A glutamate stands out on this face of the target, a C25 family peptidase C-terminal domain-containing protein from Porphyromonas gingivalis. It sits in a loop near several aspartates, facing the arginines of a 64-residue helical minibinder. All structures and binding effects described here are inferred by computation, not measured.

Target sequence: DTWTVFGDPSLLVRTLVPTEMQVTAPANISASALTFEVACDYNGAIATLSDDGDMVGTAIVKDGKAIIKLNESIADETNLTLTVVGYNKVTVIKDVKVEGTSIADVANDKPYTVAVSGKTITVESPAAGLTIFDMNGRRVATAKNRMVFEAQNGVYAVRIATEGKTYTEKVIVK

Starting binder sequence: NYIIEYLLKIIKISDKIFRYIIEYLKNNGYSSYFISSVKRYHRRFRRILIDILRTIIIIEKLLQ

Folding the sequences together gives this model.
Amino acid sequence: DTWTVFGDPSLLVRTLVPTEMQVTAPANISASALTFEVACDYNGAIATLSDDGDMVGTAIVKDGKAIIKLNESIADETNLTLTVVGYNKVTVIKDVKVEGTSIADVANDKPYTVAVSGKTITVESPAAGLTIFDMNGRRVATAKNRMVFEAQNGVYAVRIATEGKTYTEKVIVK
Amino acid sequence: NYIIEYLLKIIKISDKIFRYIIEYLKNNGYSSYFISSVKRYHRRFRRILIDILRTIIIIEKLLQ
């Protein structure tokens, strides 16, 4: 033993023991998916999806969730690894199977997400211009790739302008 | 729809071709870094095909 601490040496050893995280995630992901959601009880943890060591997406846990953005498509029947790491936490590793590509999966999977939670509108779309309009057609917010907009009660139109197409979604905030 | 089914076949054939290429690179001693870059290229190429397929499906729905 080449080191000494003041007081009780076992105190230092106790503070170095990692504790567990509770991590919940789907066992499967669609080959056409744009996002992958991980639930984790340790905010600040980093959740990463990888393909044989090659990172395909990562996100930080906020408010119990990490929403991993996937800007790339993963080949059918690929096994991915989900790794969740946190300070002084036992690392969690899970397998995630990529499910096959079908016309239904492609038809129903839009290249953006629009979510409303309370009065917060969250919009994500890789490589896209994002605009929110109010009922009067006034531009109330603009951003690229990701927007978190604190709204008033009302109806909004969200425009997602990608390179190839512009999408419009109606959003109601109550 | 023939165009949509054809594009799905192209995606599947592309996946098989890239799997064969990756196995060739592994068996011939290429670095893991180079192999990863080829995989990343394939994933990006595949996304483009998926986006094209998605666009065609939307257009077909609008025309009907």

That glutamate is Glu72, and the target's Asp51, Asp52, Asp54 and Asp76 complete the acidic patch. The binder's second helix meets it with Lys39, Arg40, Arg43, Arg44, Arg46 and Arg47. Further along, nonpolar side chains from the two helices rest on the target's Ile103, Val106 and Ala107. Each candidate is made from the best design so far and compared with it.

Q: What happens when the binder's second helix takes Arg47Lys and Ile57Tyr together?

A: Predicted binding is weaker, and neither is kept. Arg47 hydrogen-bonds to the target backbone at Ser32, Ala33 and Glu72, whereas lysine only lies against Asn71, Glu72 and Ser73. Tyr57 keeps isoleucine's contact with target Ala107 but loses Val106. Either loss could matter.

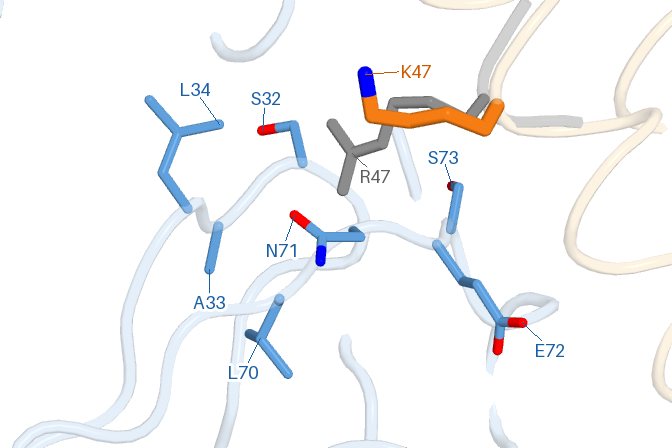
Arg47Lys, with the old side chain in gray, the new one in orange, and target residues including Ser32, Asn71 and Glu72 in blue. Dashes in these pictures mark polar contacts in a single prediction; some don't hold up in repeat predictions, and the text doesn't count them.

Q: What does Ile58Asp do, near the end of that helix?

A: Predicted binding is essentially unchanged, so isoleucine stays. It only grazes target Tyr167, while aspartate forms a salt bridge with target Lys110. The binder's Lys61 also ends up near Lys110, and their repulsion may offset the gain.

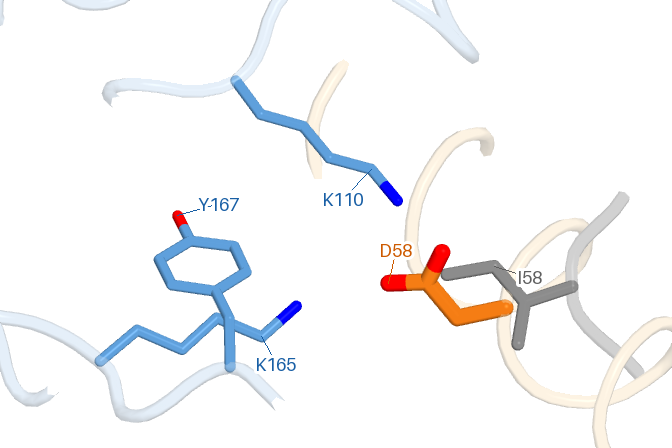
Ile58Asp beside target Lys110, Lys165 and Tyr167.

Q: How does Ser36Lys fare, early in the second helix?

A: It is predicted to impair binding severely and is dropped. Serine makes only glancing contact with target Asp54. A positive charge might seem suited to that neighbor, but the candidate cannot be placed reliably on the target, and the contacts do not explain why.

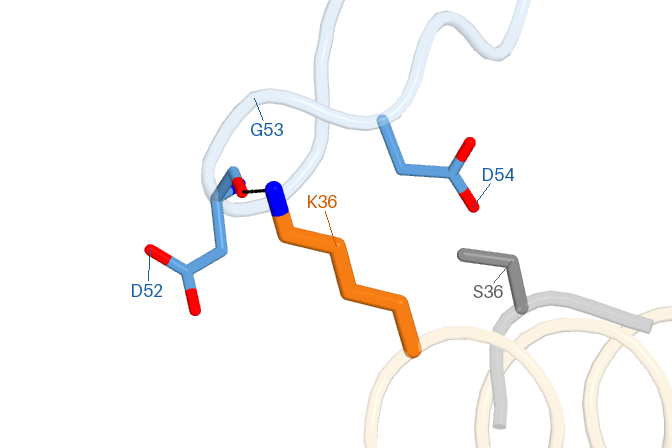
Ser36Lys near target Asp52, Gly53 and Asp54.

Q: What about Tyr41Ser, also in the second helix?

A: It scores about level with the starting design and is not adopted. Neither side chain touches the target consistently, which may be why removing a large ring matters so little.

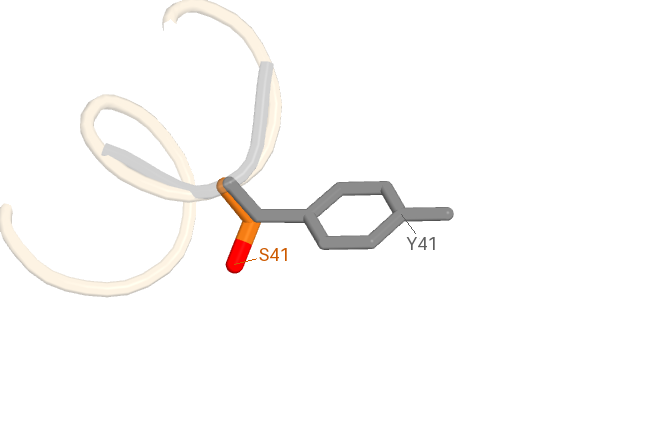
Tyr41Ser, with no target residue close enough to draw.

Q: What follows from Lys39Phe, opposite the acidic patch?

A: Predicted binding is greatly reduced, and lysine stays. Phenylalanine cannot reproduce its salt bridge with target Asp52, and no dependable bound arrangement emerges. A nonpolar ring is plausibly a poor match for the surrounding carboxylates.

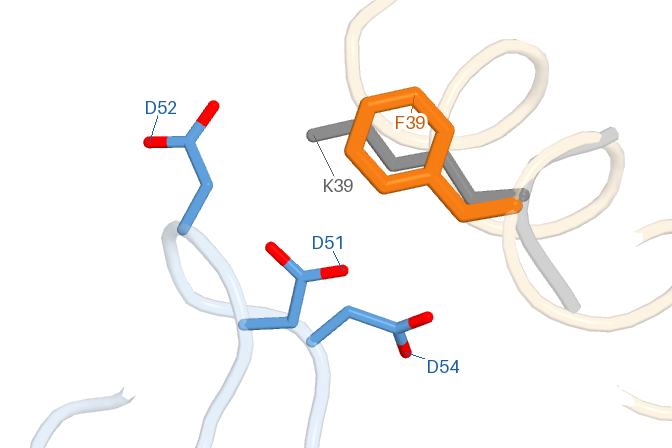
Lys39Phe laid onto the earlier design's pose, near target Asp51, Asp52 and Asp54.

Q: How do Arg43Asn and Arg54Phe perform as a pair?

A: The candidate scores far below the starting design and is discarded. Binder Arg43 forms salt bridges with target Asp51, Asp54 and Glu72, which a short, neutral asparagine cannot do. Binder Arg54 rests on target Val106 and Pro111. The new contacts are too uncertain to describe, and although losing the central charge is a likely cause, the two effects cannot be separated.

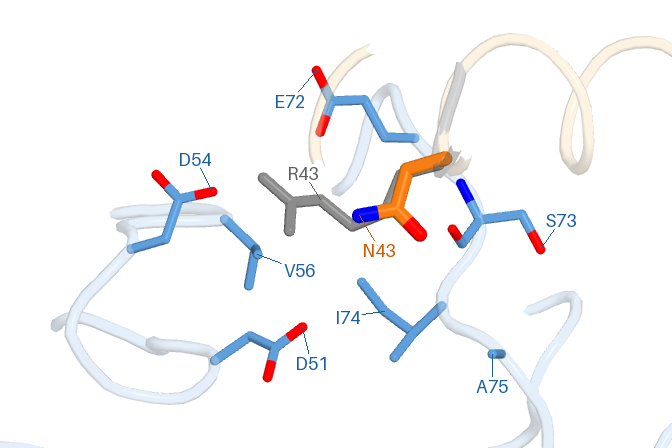
Arg43Asn laid onto the earlier design's pose, among target residues including Asp51, Asp54 and Glu72.

Q: In the first helix, what is the effect of Glu5His?

A: The candidate is predicted to bind far more weakly, so glutamate is retained. Glu5 merely brushes target Ile103, yet with histidine the binder has no well-defined position on the target. So slight a contact does not account for the result.

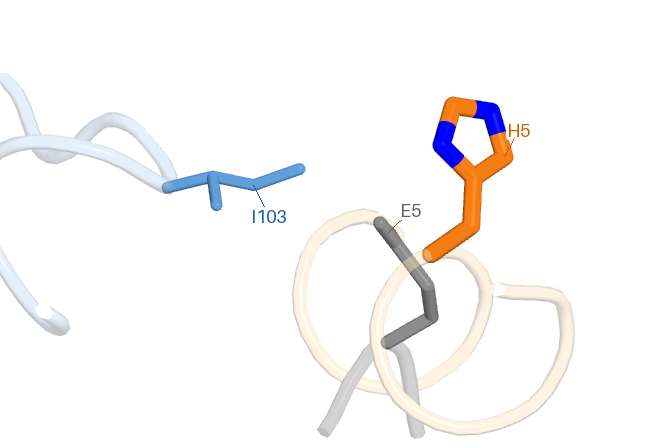
Glu5His beside target Ile103.

Q: What does Arg47Lys do on its own?

A: Predicted binding is much weaker, and arginine stays. The complex cannot be modelled with confidence. Lysine preserves the charge, so the likely loss is arginine's flat guanidinium group, which can donate hydrogen bonds to several target backbone carbonyls at once. The contacts leave unexplained why the drop is smaller when Ile57Tyr is also present.

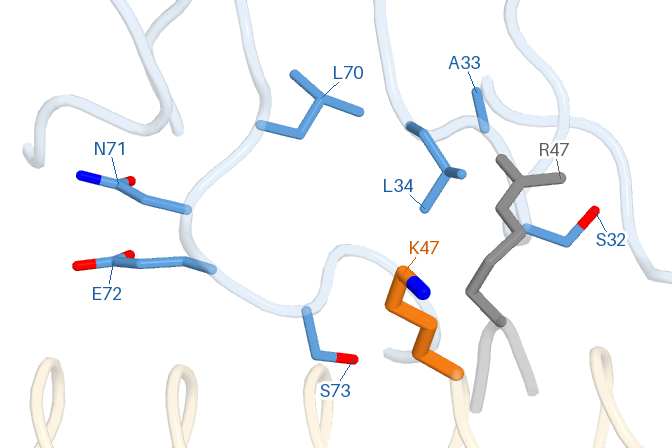
Arg47Lys near the target stretches Ser32 to Leu34 and Leu70 to Ser73.

Q: What comes of Ile50Glu, midway along the second helix?

A: It is predicted to impair binding and is not kept. Isoleucine lies against target Ser32, while glutamate hydrogen-bonds to target Ser73 and touches Ile103. The binder shifts and makes some new contacts, but its Ile4 leaves target Ile103 and its Arg46 loses a hydrogen bond to the backbone of target Ile74. Accommodating the charge may cost more than it returns.

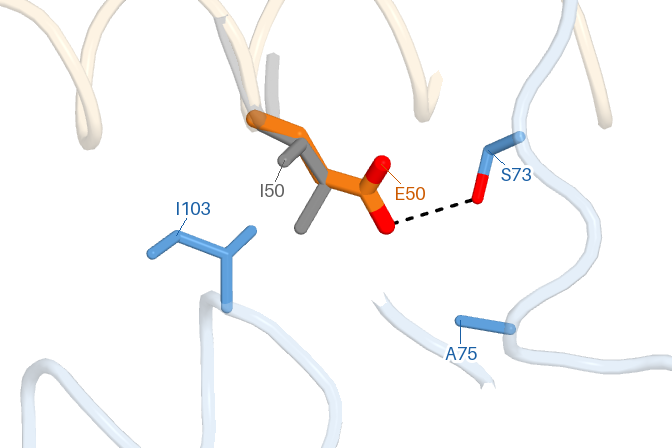
Ile50Glu with the old binder laid onto the new pose, near target Ser73, Ala75 and Ile103.

Q: How does the design respond to Asp15Trp in the first helix?

A: Predicted binding is sharply reduced, so aspartate remains. Asp15 touches target Ala75 and sits near the similarly charged Asp76. Tryptophan would remove that repulsion, but it leaves the binder's placement uncertain, perhaps because the ring is too bulky here.

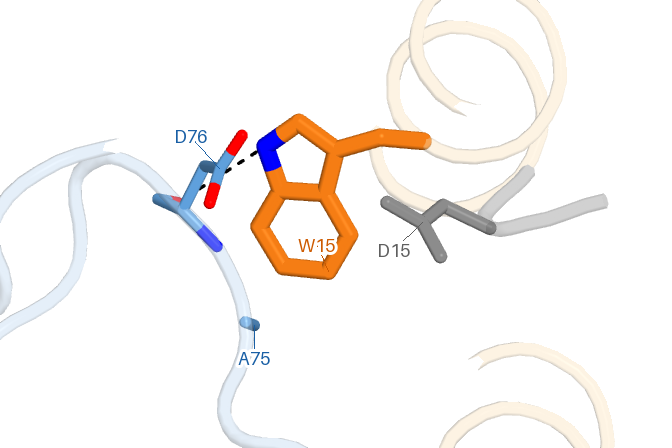
Asp15Trp beside target Ala75 and Asp76.

Q: And Asp15Asn combined with Arg47Thr?

A: This pair scores far below the starting design and is dropped. No trustworthy complex is obtained. Asparagine keeps roughly aspartate's shape, while threonine is probably too short to replace Arg47's hydrogen bonds to the target backbone. That fits the lysine results, though a cost from Asn15 cannot be excluded.

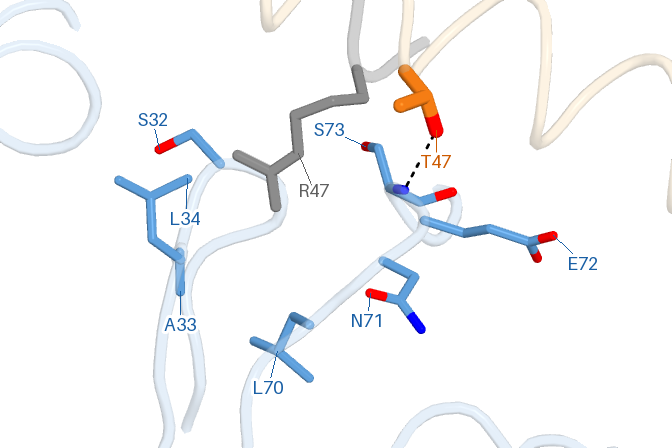
Arg47Thr near target residues including Ser32, Ala33 and Glu72.

Q: What does Arg40His change at the acidic patch?

A: Predicted binding is about the same, and arginine is retained. Histidine trades the salt bridge with target Asp54 for hydrogen bonds and close contact with both Asp54 and Glu72, which may compensate. The bridge from binder Lys39 to target Asp52 also disappears, suggesting that its loss alone does not explain the Lys39Phe result.

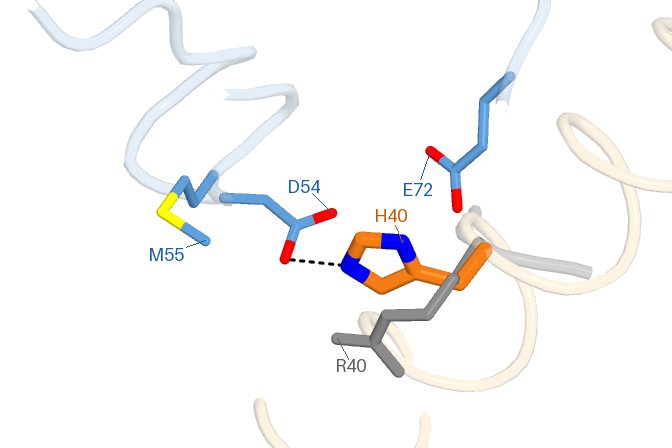
Arg40His beside target Asp54, Met55 and Glu72.

Q: What happens with Lys39Arg and Arg44Tyr together?

A: They are predicted to impair binding greatly, and neither is kept. The original residues form salt bridges with target Asp52 and Glu72 respectively, while the candidate has no reliable docked position. Position 39 stays positive, so suspicion falls on the charge lost beside Glu72, but neither substitution is tested alone.

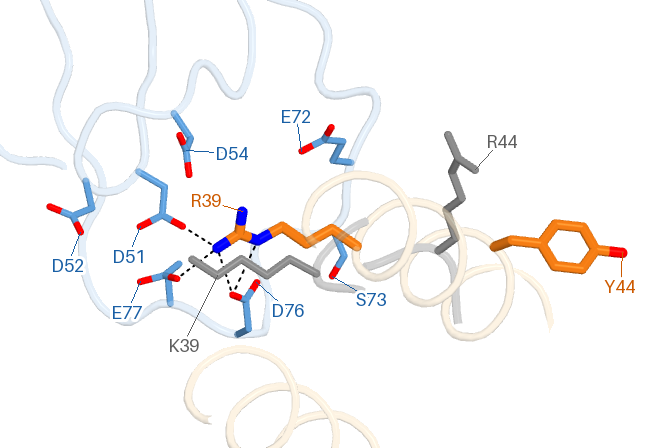
Lys39Arg and Arg44Tyr among target residues including Asp52, Asp54 and Glu72.

Q: Later in the second helix, how does Thr55Glu fare?

A: Predicted binding is much stronger, and this becomes the best design so far. Threonine has no lasting contact with the target, whereas the longer, negatively charged glutamate forms a salt bridge with Lys165 on a target strand. The gain probably comes from adding an anchor at a previously unused position.

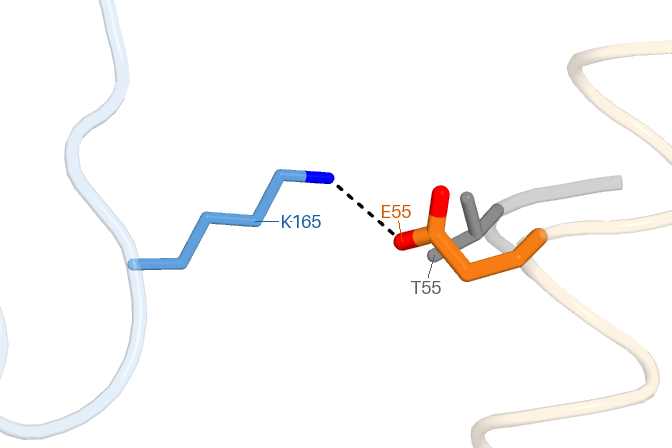
Thr55Glu beside target Lys165.

Q: With Glu55 in place, what do Ser37Met and Ile58Glu do in the same helix?

A: The candidate is predicted to bind more tightly, and both are carried forward. Ile58 scarcely reaches target Lys165, but Glu58 forms a salt bridge with it. Binder Lys12 also gains a hydrogen bond to the backbone of target Thr101. Position 37 has no consistent target contact before or after, so the new bridge is a plausible explanation, but a contribution from methionine remains possible.

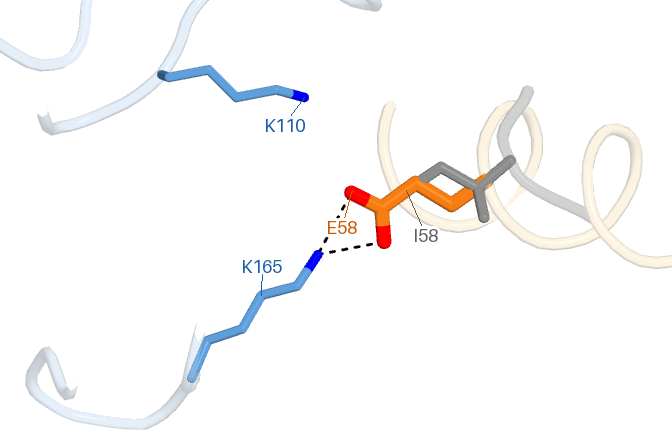
Ile58Glu near target Lys110 and Lys165.

Q: What is the effect of Arg54Tyr, next to the binder's Glu55?

A: It scores far below the best design so far, so arginine stays. In that design Arg54 hydrogen-bonds to the target backbone at Ser32 and Val106 and leans on Leu34 and Val106. Tyrosine touches target Ser32, Val106 and Lys165 without those hydrogen bonds, and binder Arg43 loses its bridge to target Asp51. New contacts near the binder's end apparently fail to make up for these losses.

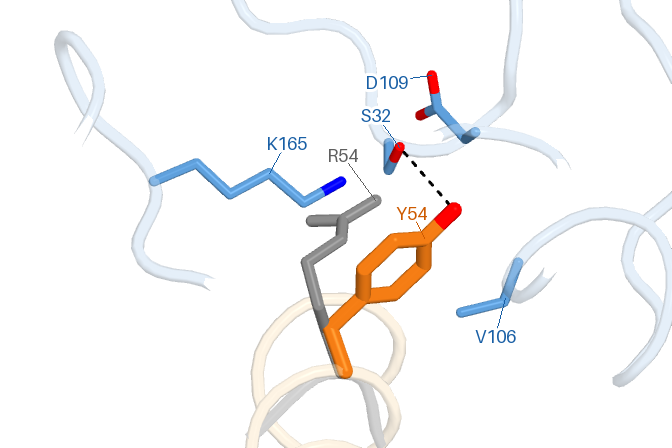
Arg54Tyr with the old binder laid onto the new pose, near target Ser32, Val106, Asp109 and Lys165.

The best design overall carries Ser37Met, Thr55Glu and Ile58Glu. It is predicted to bind far more tightly than the starting design, and its interface is modelled with confidence.

Final binder sequence: NYIIEYLLKIIKISDKIFRYIIEYLKNNGYSSYFISMVKRYHRRFRRILIDILREIIEIEKLLQ

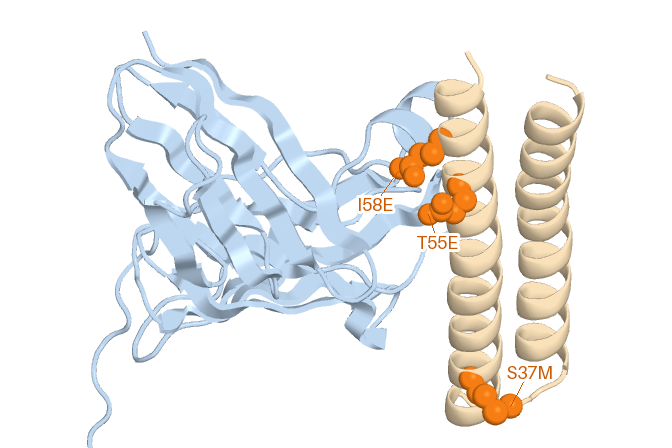
The whole final complex, with the target in pale blue, the binder in pale orange, and the Ser37Met, Thr55Glu and Ile58Glu side chains as orange spheres.

The predictions favor a binder whose second helix is positive opposite the target's acidic patch and negative opposite its Lys165. Binder Arg43 and Arg46 sit at the heart of the patch, supported by Lys39, Arg44 and position 40, where histidine does about as well as arginine. Arginine is preferred at binder positions 47 and 54, probably for its hydrogen bonds to the target backbone. Glutamate at 55 gives the clearest predicted gain, and glutamate at 58, tested only alongside Met37, pairs with the same target lysine. The binder's nonpolar Ile4, Leu8, Leu53 and Ile57 cover target Ile103, Val106 and Ala107, while its Ile50 rests on target Ser32.

The predictions argue against lysine at binder positions 36 and 47, glutamate at 50, histidine at 5, and the aromatic residues tried at 15, 39 and 54. Replacing Arg43 or Arg44 also looks risky, though that evidence comes only from paired substitutions. On the whole, they favor keeping the arginine-rich face intact and adding acidic side chains at its edge, within reach of the target's Lys165.